User: How can a nanobody grip a site that mixes acidic and aromatic side chains with exposed loop backbone? The target is a YopX protein domain-containing protein.

Target sequence: MGVRRSDYLIIGYDIGYDQYHPDKYDEFEELNEIKEEGKLTYLIDFMNGEYFFVGEIIKCDEEGINGFGTVCLEEHSYEFIDSRMRVKRYIKEKFGMKNVLPRLYLINHFS

Starting nanobody: QVQLVESGGGLVQPGRSLRLSCAASGYDFTFGYMAWYRQAPGKQRELVASIILNGRANYADSVKGRFTISRDNGKNTVYLQMNSLKPEDTAVYYCNVEPRRYWGQGTQVTVSS

Predicted starting complex, target first:
């Protein structure tokens, strides 16, 4: 019996699995269910409890078999910078974390 | 095709114990996240306990020390041992695997004198 893999390319930040609170699960469900390009999402490591990513999706492959093709990101584009700032602002407002620096992550997410 | 079957509910007196089981079938993956929720009449569904693949468990404050969640990955089954039951534990208990994705039909637990 195996696990499922979904692949994500995000501009995001790992706020730490310990930010996940079971008493407040409904607060996290809104974004945890969103898996669309251009949308803010959560990726929570329910395998090993090692991460809780908050970020905007650049690419996703929910079945882990299709791949992304060729992806070109210009690090200094306004789109990249704006995405980073939106994520930073969200994390500050929702989790009270200041001075985070969202980065580009390729995540093989197992569930 | 994923089916979740809860069992173990019933009517018990306060202070007694019940053990709930939920078996998943209809596919060949081990779930990372397994959980029990409950819903009492007139209330919102609430998380009771969750457990991830490596065995790390989390509990609602109202059940800590009384309830224990566990899992058997070989059988794709999650359990809830409920000790020292109180009338306020009365609810329909639902098995959940993958957050918000797959739910069982629920099993009634009634704790009454």
């Amino acid at each position: 019996m195996g696990v499922r893999r979904s692949d994500y390319l995000i501009i995001g930040y790992d706020i730490g699995y310990d930010q996940y609170h079971p008493d407040k699960y409904d607060e996290f469900e809104e974004l945890n269910e969103i898996k669309e390009e251009g949308k803010l999402t959560y990726l929570i490591d329910f395998m090993n409890g090692e991460y809780f990513f908050v970020g905007e999706i650049i690419k996703c492959d929910e079945e882990g078999i299709n791949g992304f093709g060729t992806v070109c990101l210009e690090e200094h584009s306004y789109e990249f910078i704006d995405s980073r700032m939106r994520v930073k602002r969200y994390i500050k407002e929702k989790f009270g974390m200041k001075n985070v620096l969202p980065r580009l992550y390729l995540i093989n997410h197992f569930s | 095709q994923v089916q979740l079957v809860e069992s173990g509910g019933g009517l018990v007196q306060p202070g007694r114990s019940l053990r709930l089981s939920c078996a998943a079938s209809g596919y060949d993956f081990t779930f990372g996240y397994m959980a029990w929720y409950r819903q009492a009449p007139g209330k919102q569904r609430e998380l009771v306990a969750s457990i991830i693949l490596n065995g790390r468990a989390n509990y609602a404050d109202s059940v800590k020390g009384r309830f224990t969640i566990s899992r058997d990955n070989g059988k794709n089954t999650v359990y809830l041992q409920m000790n020292s039951l109180k009338p306020e534990d009365t609810a329909v208990y639902y098995c959940n695997v993958e957050p918000r994705r797959y739910w069982g039909q629920g099993t009634q637990v009634t704790v009454s004198s």

Reply: Charges need partners, rings need cover, and backbone needs well-aligned hydrogen bonds. All structures and binding effects here are predictions from modelled interfaces, not measurements. Numbering is sequential along each chain rather than by an antibody scheme, and residues are the binder's unless marked as the target's.

Initially, CDR1 meets the target's N-terminus, CDR2 follows its Phe46–Asn48 loop, and CDR3 pairs with its Arg4, Glu29 and Glu33.

User: What do Phe29 to Asp, Thr30 to Asn and Gly32 to Glu do in CDR1?

Reply: The variant ranks lower. Phe29 originally rests against target Gly2 and Arg4, while Thr30 hydrogen-bonds to Gly2 through its backbone. No reliable pose emerges; added acids may suit this acidic target poorly.

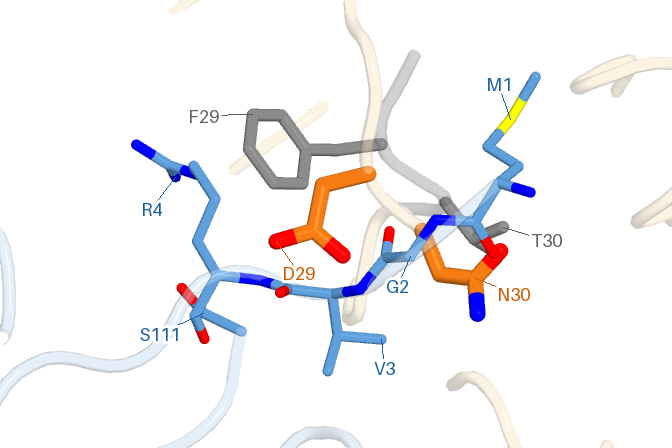
Phe29 to Asp and Thr30 to Asn are overlaid near target Met1–Arg4, with old side chains gray, new ones orange and target residues blue. Each close-up shows one of several predicted models, with close polar atoms joined by dashes; the text follows the consensus of the predictions, so the two can differ.

User: And Gly32 to His alone?

Reply: Computed binding goes down. Glycine grazes target Phe46, Met47 and Ser111. Histidine leaves the pose uncertain, perhaps because a ring lacks room there.

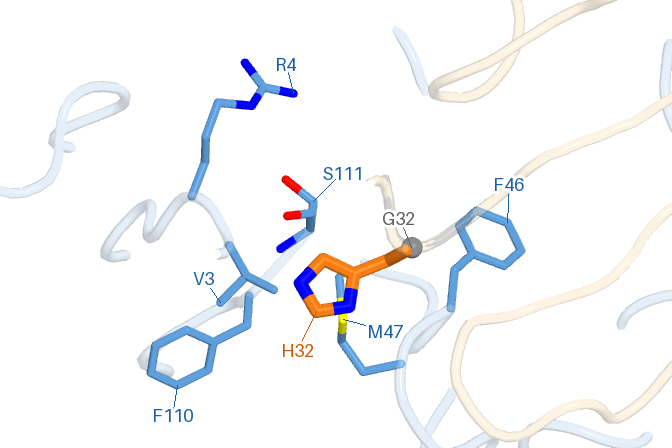
Gly32 to His is overlaid near target Phe46, Met47 and Ser111.

User: Asp28 to Ser, Thr30 to Ile and Gly32 to Ala?

Reply: These are predicted to be neutral, so the starting design stays. The binder docks differently, trading backbone bonds with target Gly2 for bonds from Ile30 and Ala32 to the target's Phe46–Asn48 loop.

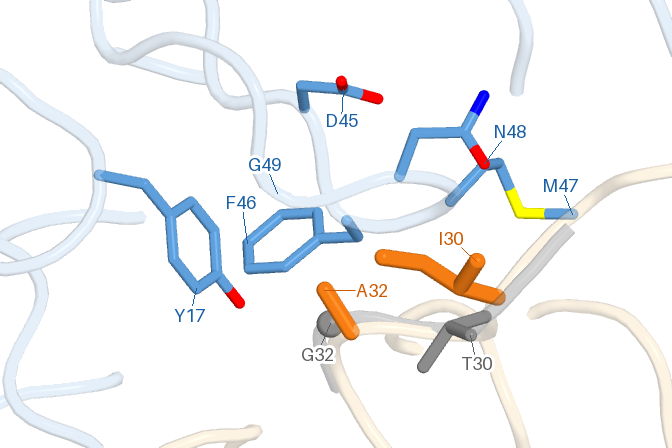
Gly32 to Ala and Thr30 to Ile appear in the new pose beside target Tyr17 and Phe46–Asn48.

User: Tyr59 to Met in CDR2, with Pro99 to Leu and Arg100 to Leu in CDR3?

Reply: The modelled interaction gets weaker. Tyr59 is peripheral, but Pro99 lies against target Tyr25 and Phe46, and Arg100 pairs with target Glu29 and Glu33. Leucine cannot form those salt bridges, and docking becomes uncertain.

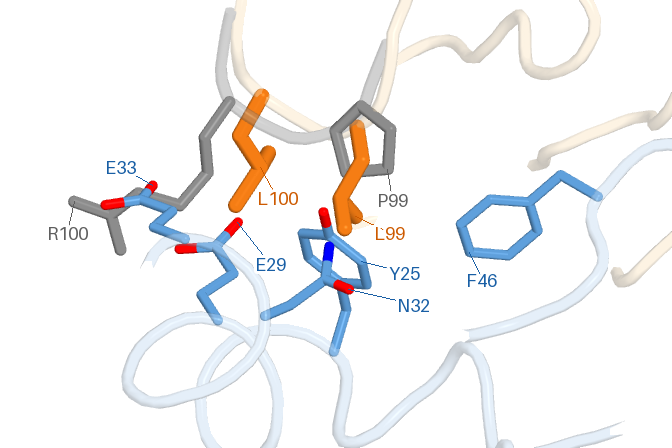
Pro99 to Leu and Arg100 to Leu are overlaid near target Tyr25, Glu29 and Glu33.

User: Asp28 to Tyr and Tyr33 to Glu in CDR1?

Reply: This ranks lower, without a dependable pose. Asp28 originally bonds to target Gly2 through its backbone, and Tyr33 contacts target Tyr20 and Phe46. A carboxylate probably fits those rings poorly, though either edit could be responsible.

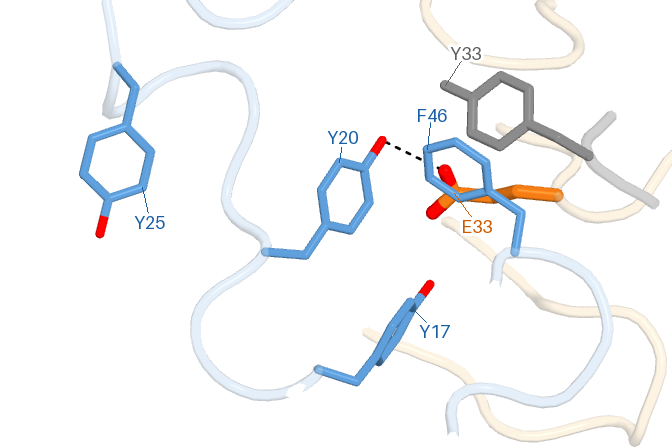
Tyr33 to Glu is shown among target Tyr17, Tyr20, Tyr25 and Phe46.

User: Asn58 to Tyr in CDR2?

Reply: Computed binding goes up, making this the current lead. Asparagine touches only target Pro22; tyrosine also reaches target Asp23 and hydrogen-bonds to it. Aromatic rings sit well against proline, which plausibly outweighs the loss of Tyr33's bond to target Tyr20.

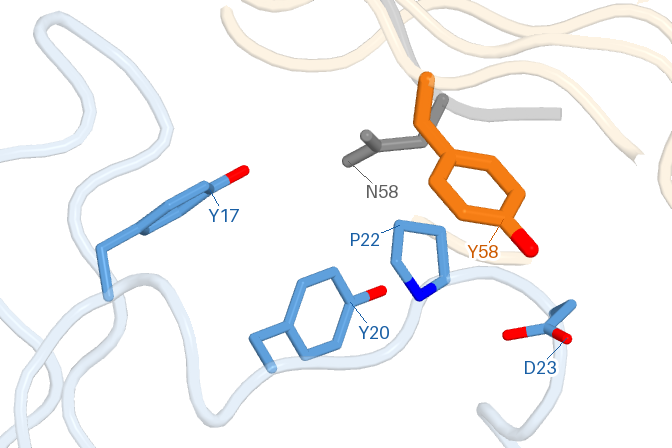
Asn58 to Tyr is shown beside target Pro22 and Asp23.

User: Ile52 to Tyr, Asn54 to Ala and Tyr58 to Glu?

Reply: The variant ranks far lower, and its pose is unresolved. In the current lead, Ile52 covers target Phe46 and Asn48, while Asn54 bonds to that loop's backbone. The edits add bulk, remove an amide and put an acid where Tyr58 meets target Asp23; any could hurt.

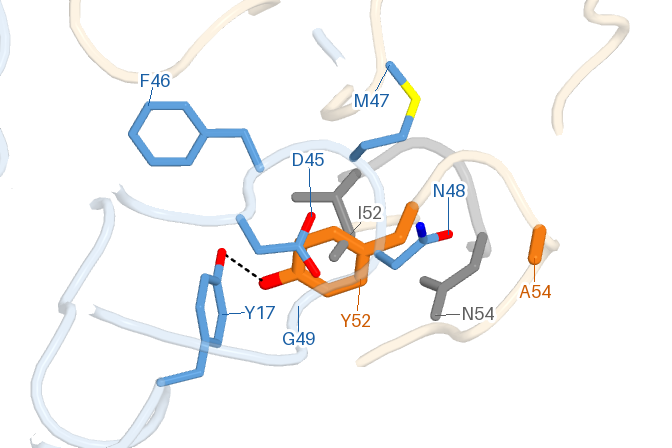
Ile52 to Tyr and Asn54 to Ala are shown along target Phe46–Asn48.

User: Leu53 to Thr and Arg100 to Ile?

Reply: They are predicted to be strongly deleterious. Leu53 lies against target Met47, and Arg100 in the current lead meets target Tyr25 and Asp26. No trustworthy pose remains, possibly because isoleucine cannot pair with the aspartate.

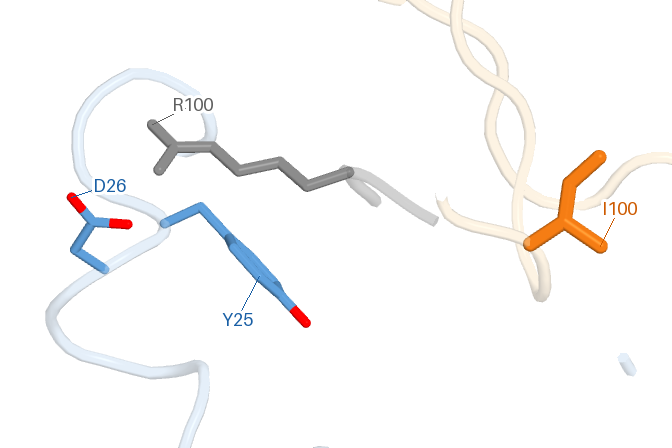
Arg100 to Ile is overlaid near target Tyr25 and Asp26.

User: Tyr27 to Phe and Asp28 to Thr in CDR1?

Reply: This ranks higher and becomes the current lead. Phe27 newly brushes target Met1, while position 28 still skims target Met1 and Gly2. Such faint contacts don't explain the gain, though shedding a negative charge might help.

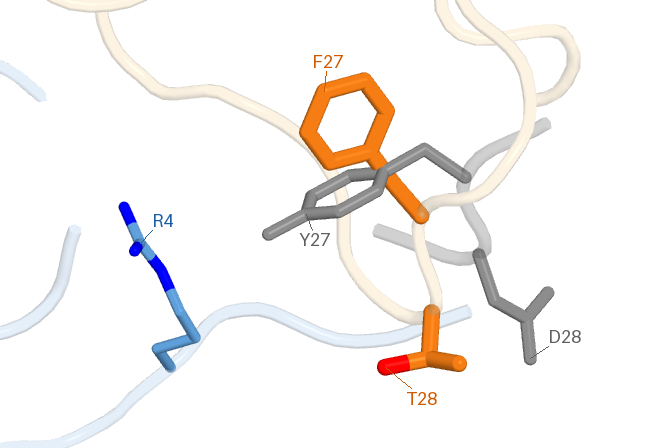
Asp28 to Thr and Tyr27 to Phe are shown with target Arg4.

User: Phe27 to Tyr, Phe29 to Trp and Ile52 to Pro?

Reply: Computed binding drops sharply, with no convincing pose. Tryptophan may crowd target Arg4, which Phe29 normally covers. Proline may distort CDR2 where Ile52 meets target Phe46 and Asn48.

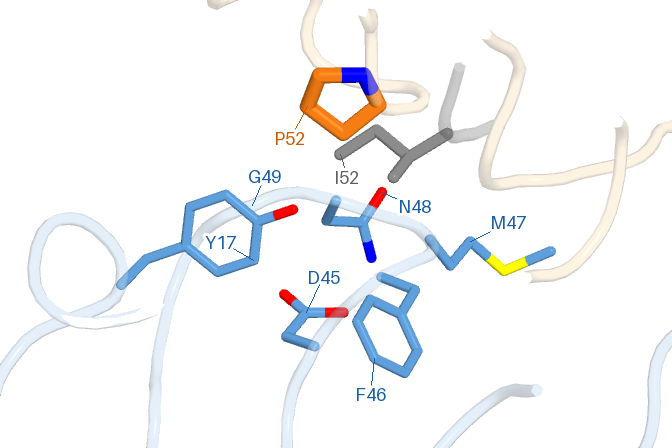
Ile52 to Pro is shown near target Tyr17 and Phe46–Asn48.

User: Arg56 to Ile in CDR2?

Reply: The modelled interaction gets much weaker. Arginine lies against target Tyr17 and forms a salt bridge with target Asp18. Isoleucine instead touches target Pro22 in a different pose, suggesting that a long, positive side chain helps orient the binder.

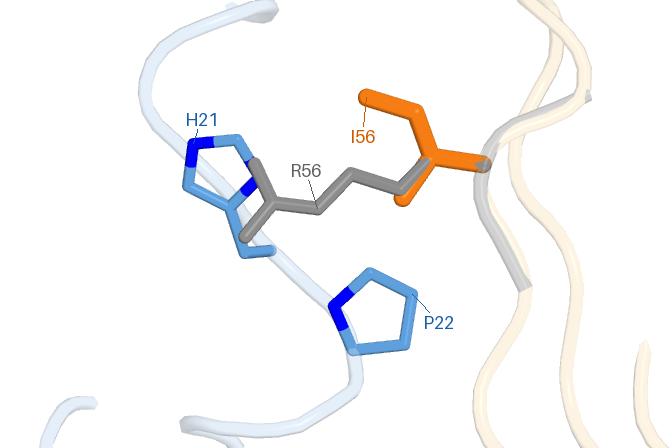
Arg56 to Ile appears in the new pose beside target His21 and Pro22.

User: Phe27 to Tyr, Glu98 to Gly and Arg100 to Gly?

Reply: These rank far lower. Glu98 normally pairs with target Arg4, and Arg100 rests on target Tyr25. Glycines remove both side chains and may loosen CDR3; the pose becomes indeterminate.

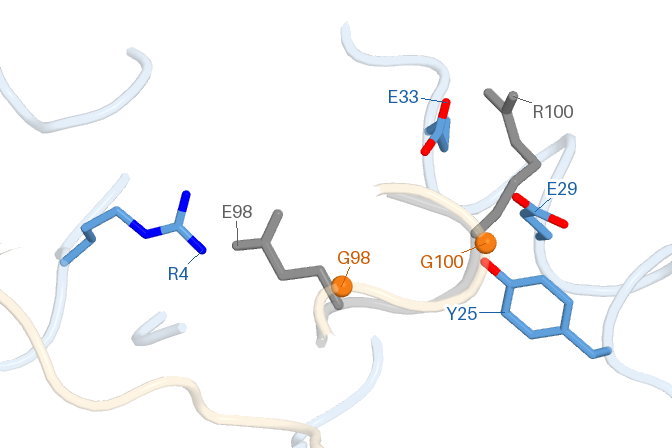
Arg100 to Gly and Glu98 to Gly are overlaid near target Arg4 and Tyr25.

User: Phe27 to Tyr, Phe31 to Ile and Leu53 to Ala?

Reply: They are predicted to be beneficial, and all enter the current lead. Ala53 retains leucine's backbone bond to target Phe46 and contact with target Met47, so bulk seems unnecessary. Ile31 newly grazes target Ser111, Ile52 leaves target Asn48, and Arg101 approaches target Arg4. None of this clearly explains the gain.

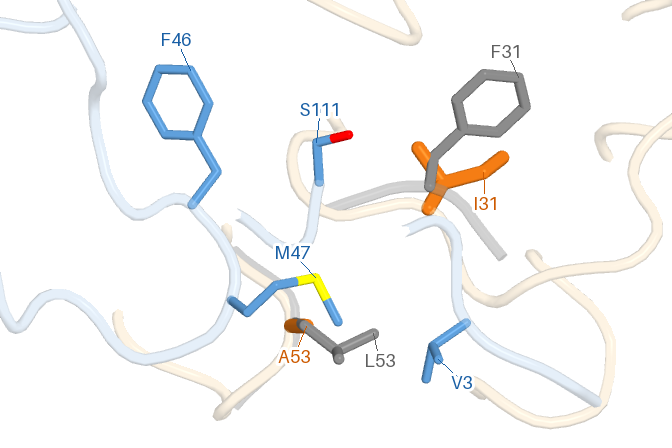
Leu53 to Ala and Phe31 to Ile are shown near target Phe46, Met47 and Ser111.

User: Arg101 to Asn in CDR3?

Reply: Computed binding goes down steeply, and no reliable pose survives. Arg101 sits near the like-charged target Arg4, so the contacts don't explain this. It may support CDR3's shape or complement the target's overall negative charge.

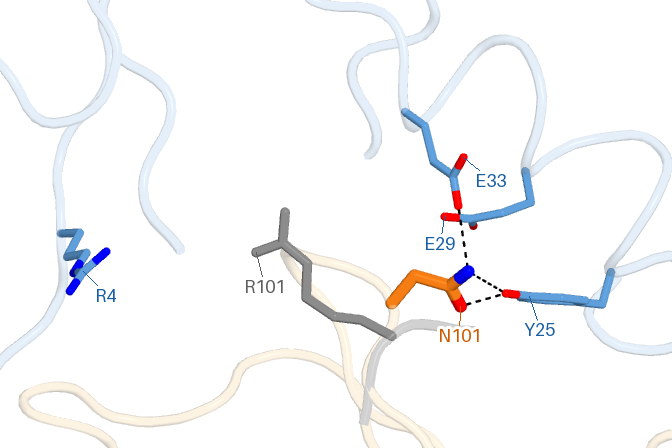
Arg101 to Asn is shown with target Arg4, Glu29 and Glu33.

User: Ala53 to Tyr, Tyr58 to Val and Glu98 to Ala?

Reply: The variant ranks much lower. Tyr53 keeps alanine's contacts, but Val58 loses target Pro22 and Asp23, and Ala98 loses the salt bridge to target Arg4. Those losses probably outweigh small gains elsewhere.

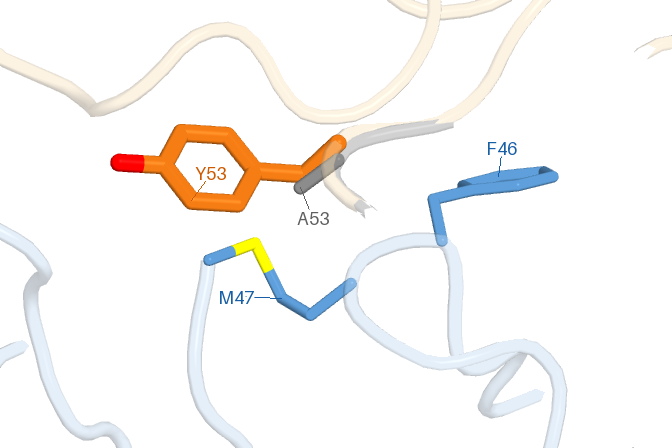
Ala53 to Tyr is shown beside target Phe46 and Met47.

User: Phe29 to Gly, Tyr58 to Asn and Arg100 to Gly?

Reply: The modelled interaction weakens greatly. Position 29 releases target Val3 and Arg4, position 58 releases target Pro22 and Asp23, and position 100 releases target Tyr25 and Glu29. The smaller side chains apparently cannot reach these partners.

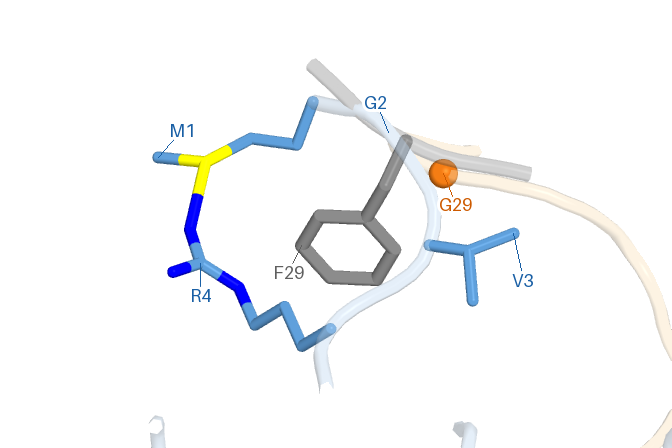
Phe29 to Gly is shown beside target Met1–Arg4.

User: Phe29 to Tyr, Tyr33 to Arg and Arg56 to Lys?

Reply: Computed binding rises, giving a new current lead. Tyr29 keeps the ring against target Val3 and Arg4 and adds a hydrogen bond to Arg4. Arg33 retains target Phe46 and gains target Tyr25, plausibly because cations suit aromatic faces. Lys56 stays positive but only skims target Tyr17 and Asp18, and Glu98's salt bridge disappears. No edit can be credited alone.

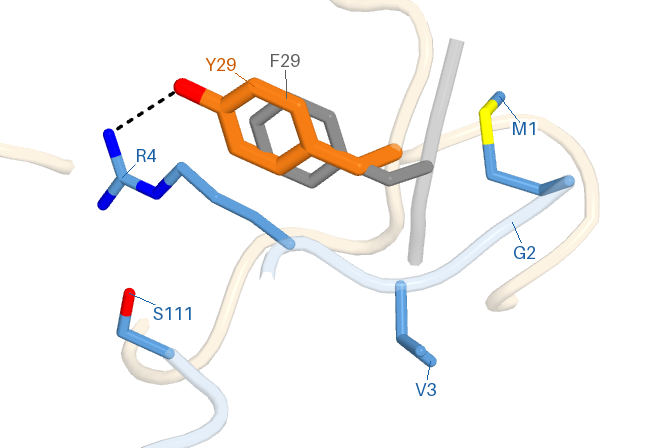
Phe29 to Tyr is shown beside target Val3 and Arg4.

User: Tyr29 to Gln and Ala53 to Phe?

Reply: The pair is predicted to be highly deleterious. Glutamine still hydrogen-bonds to target Arg4 but loses target Val3, while Phe53 keeps alanine's contacts and adds target Met1. The missing ring at 29 or extra bulk at 53 could be responsible.

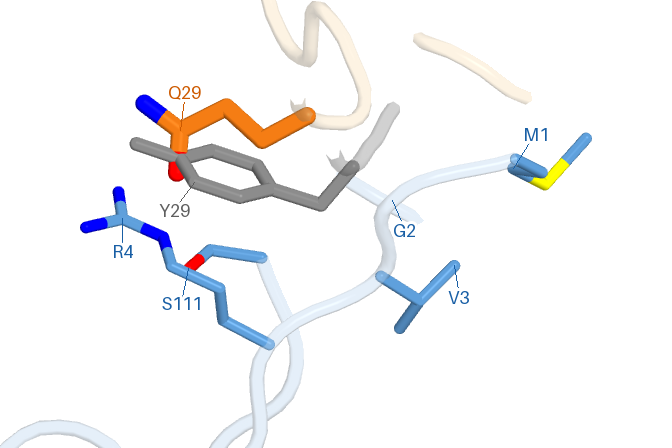
Tyr29 to Gln is shown beside target Val3 and Arg4.

User: Which design comes out best?

Reply: The one carrying Thr28, Tyr29, Ile31, Arg33, Ala53, Lys56 and Tyr58. It ranks far above the start, with a confidently modelled interface.

Final sequence: QVQLVESGGGLVQPGRSLRLSCAASGYTYTIGRMAWYRQAPGKQRELVASIIANGKAYYADSVKGRFTISRDNGKNTVYLQMNSLKPEDTAVYYCNVEPRRYWGQGTQVTVSS

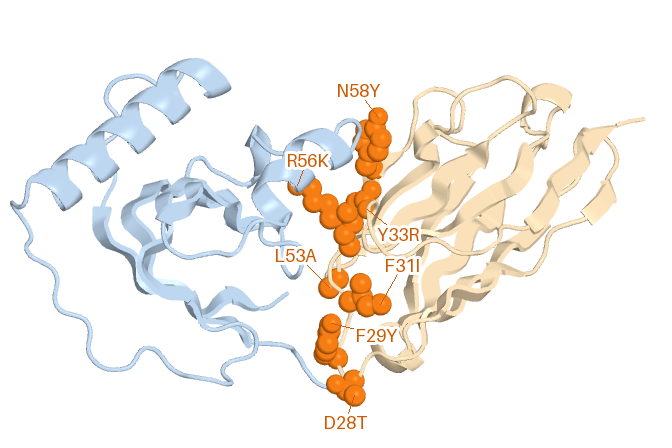
The final complex shows the target in pale blue, the binder in pale orange and changed side chains as orange spheres.

User: What does this target want from a binder?

Reply: The predictions favor aromatic rings at 29, against target Val3 and Arg4, and at 58, against target Pro22 and Asp23. Between them, Ile52, a small residue at 53 and Asn54 follow the target's Phe46–Asn48 loop, largely through backbone bonds, while Thr30 bonds to target Gly2.

They also favor positive side chains: Arg33 against target Tyr25 and Phe46, Arg100 paired with target Glu33, arginine or lysine at 56, and Arg101 for unclear reasons.

The clearest things to avoid are histidine at 32, isoleucine at 56 and asparagine at 101. New acids, rings at 53 and uncharged replacements at 100 also accompany weaker predicted binding, though only in combination with other edits.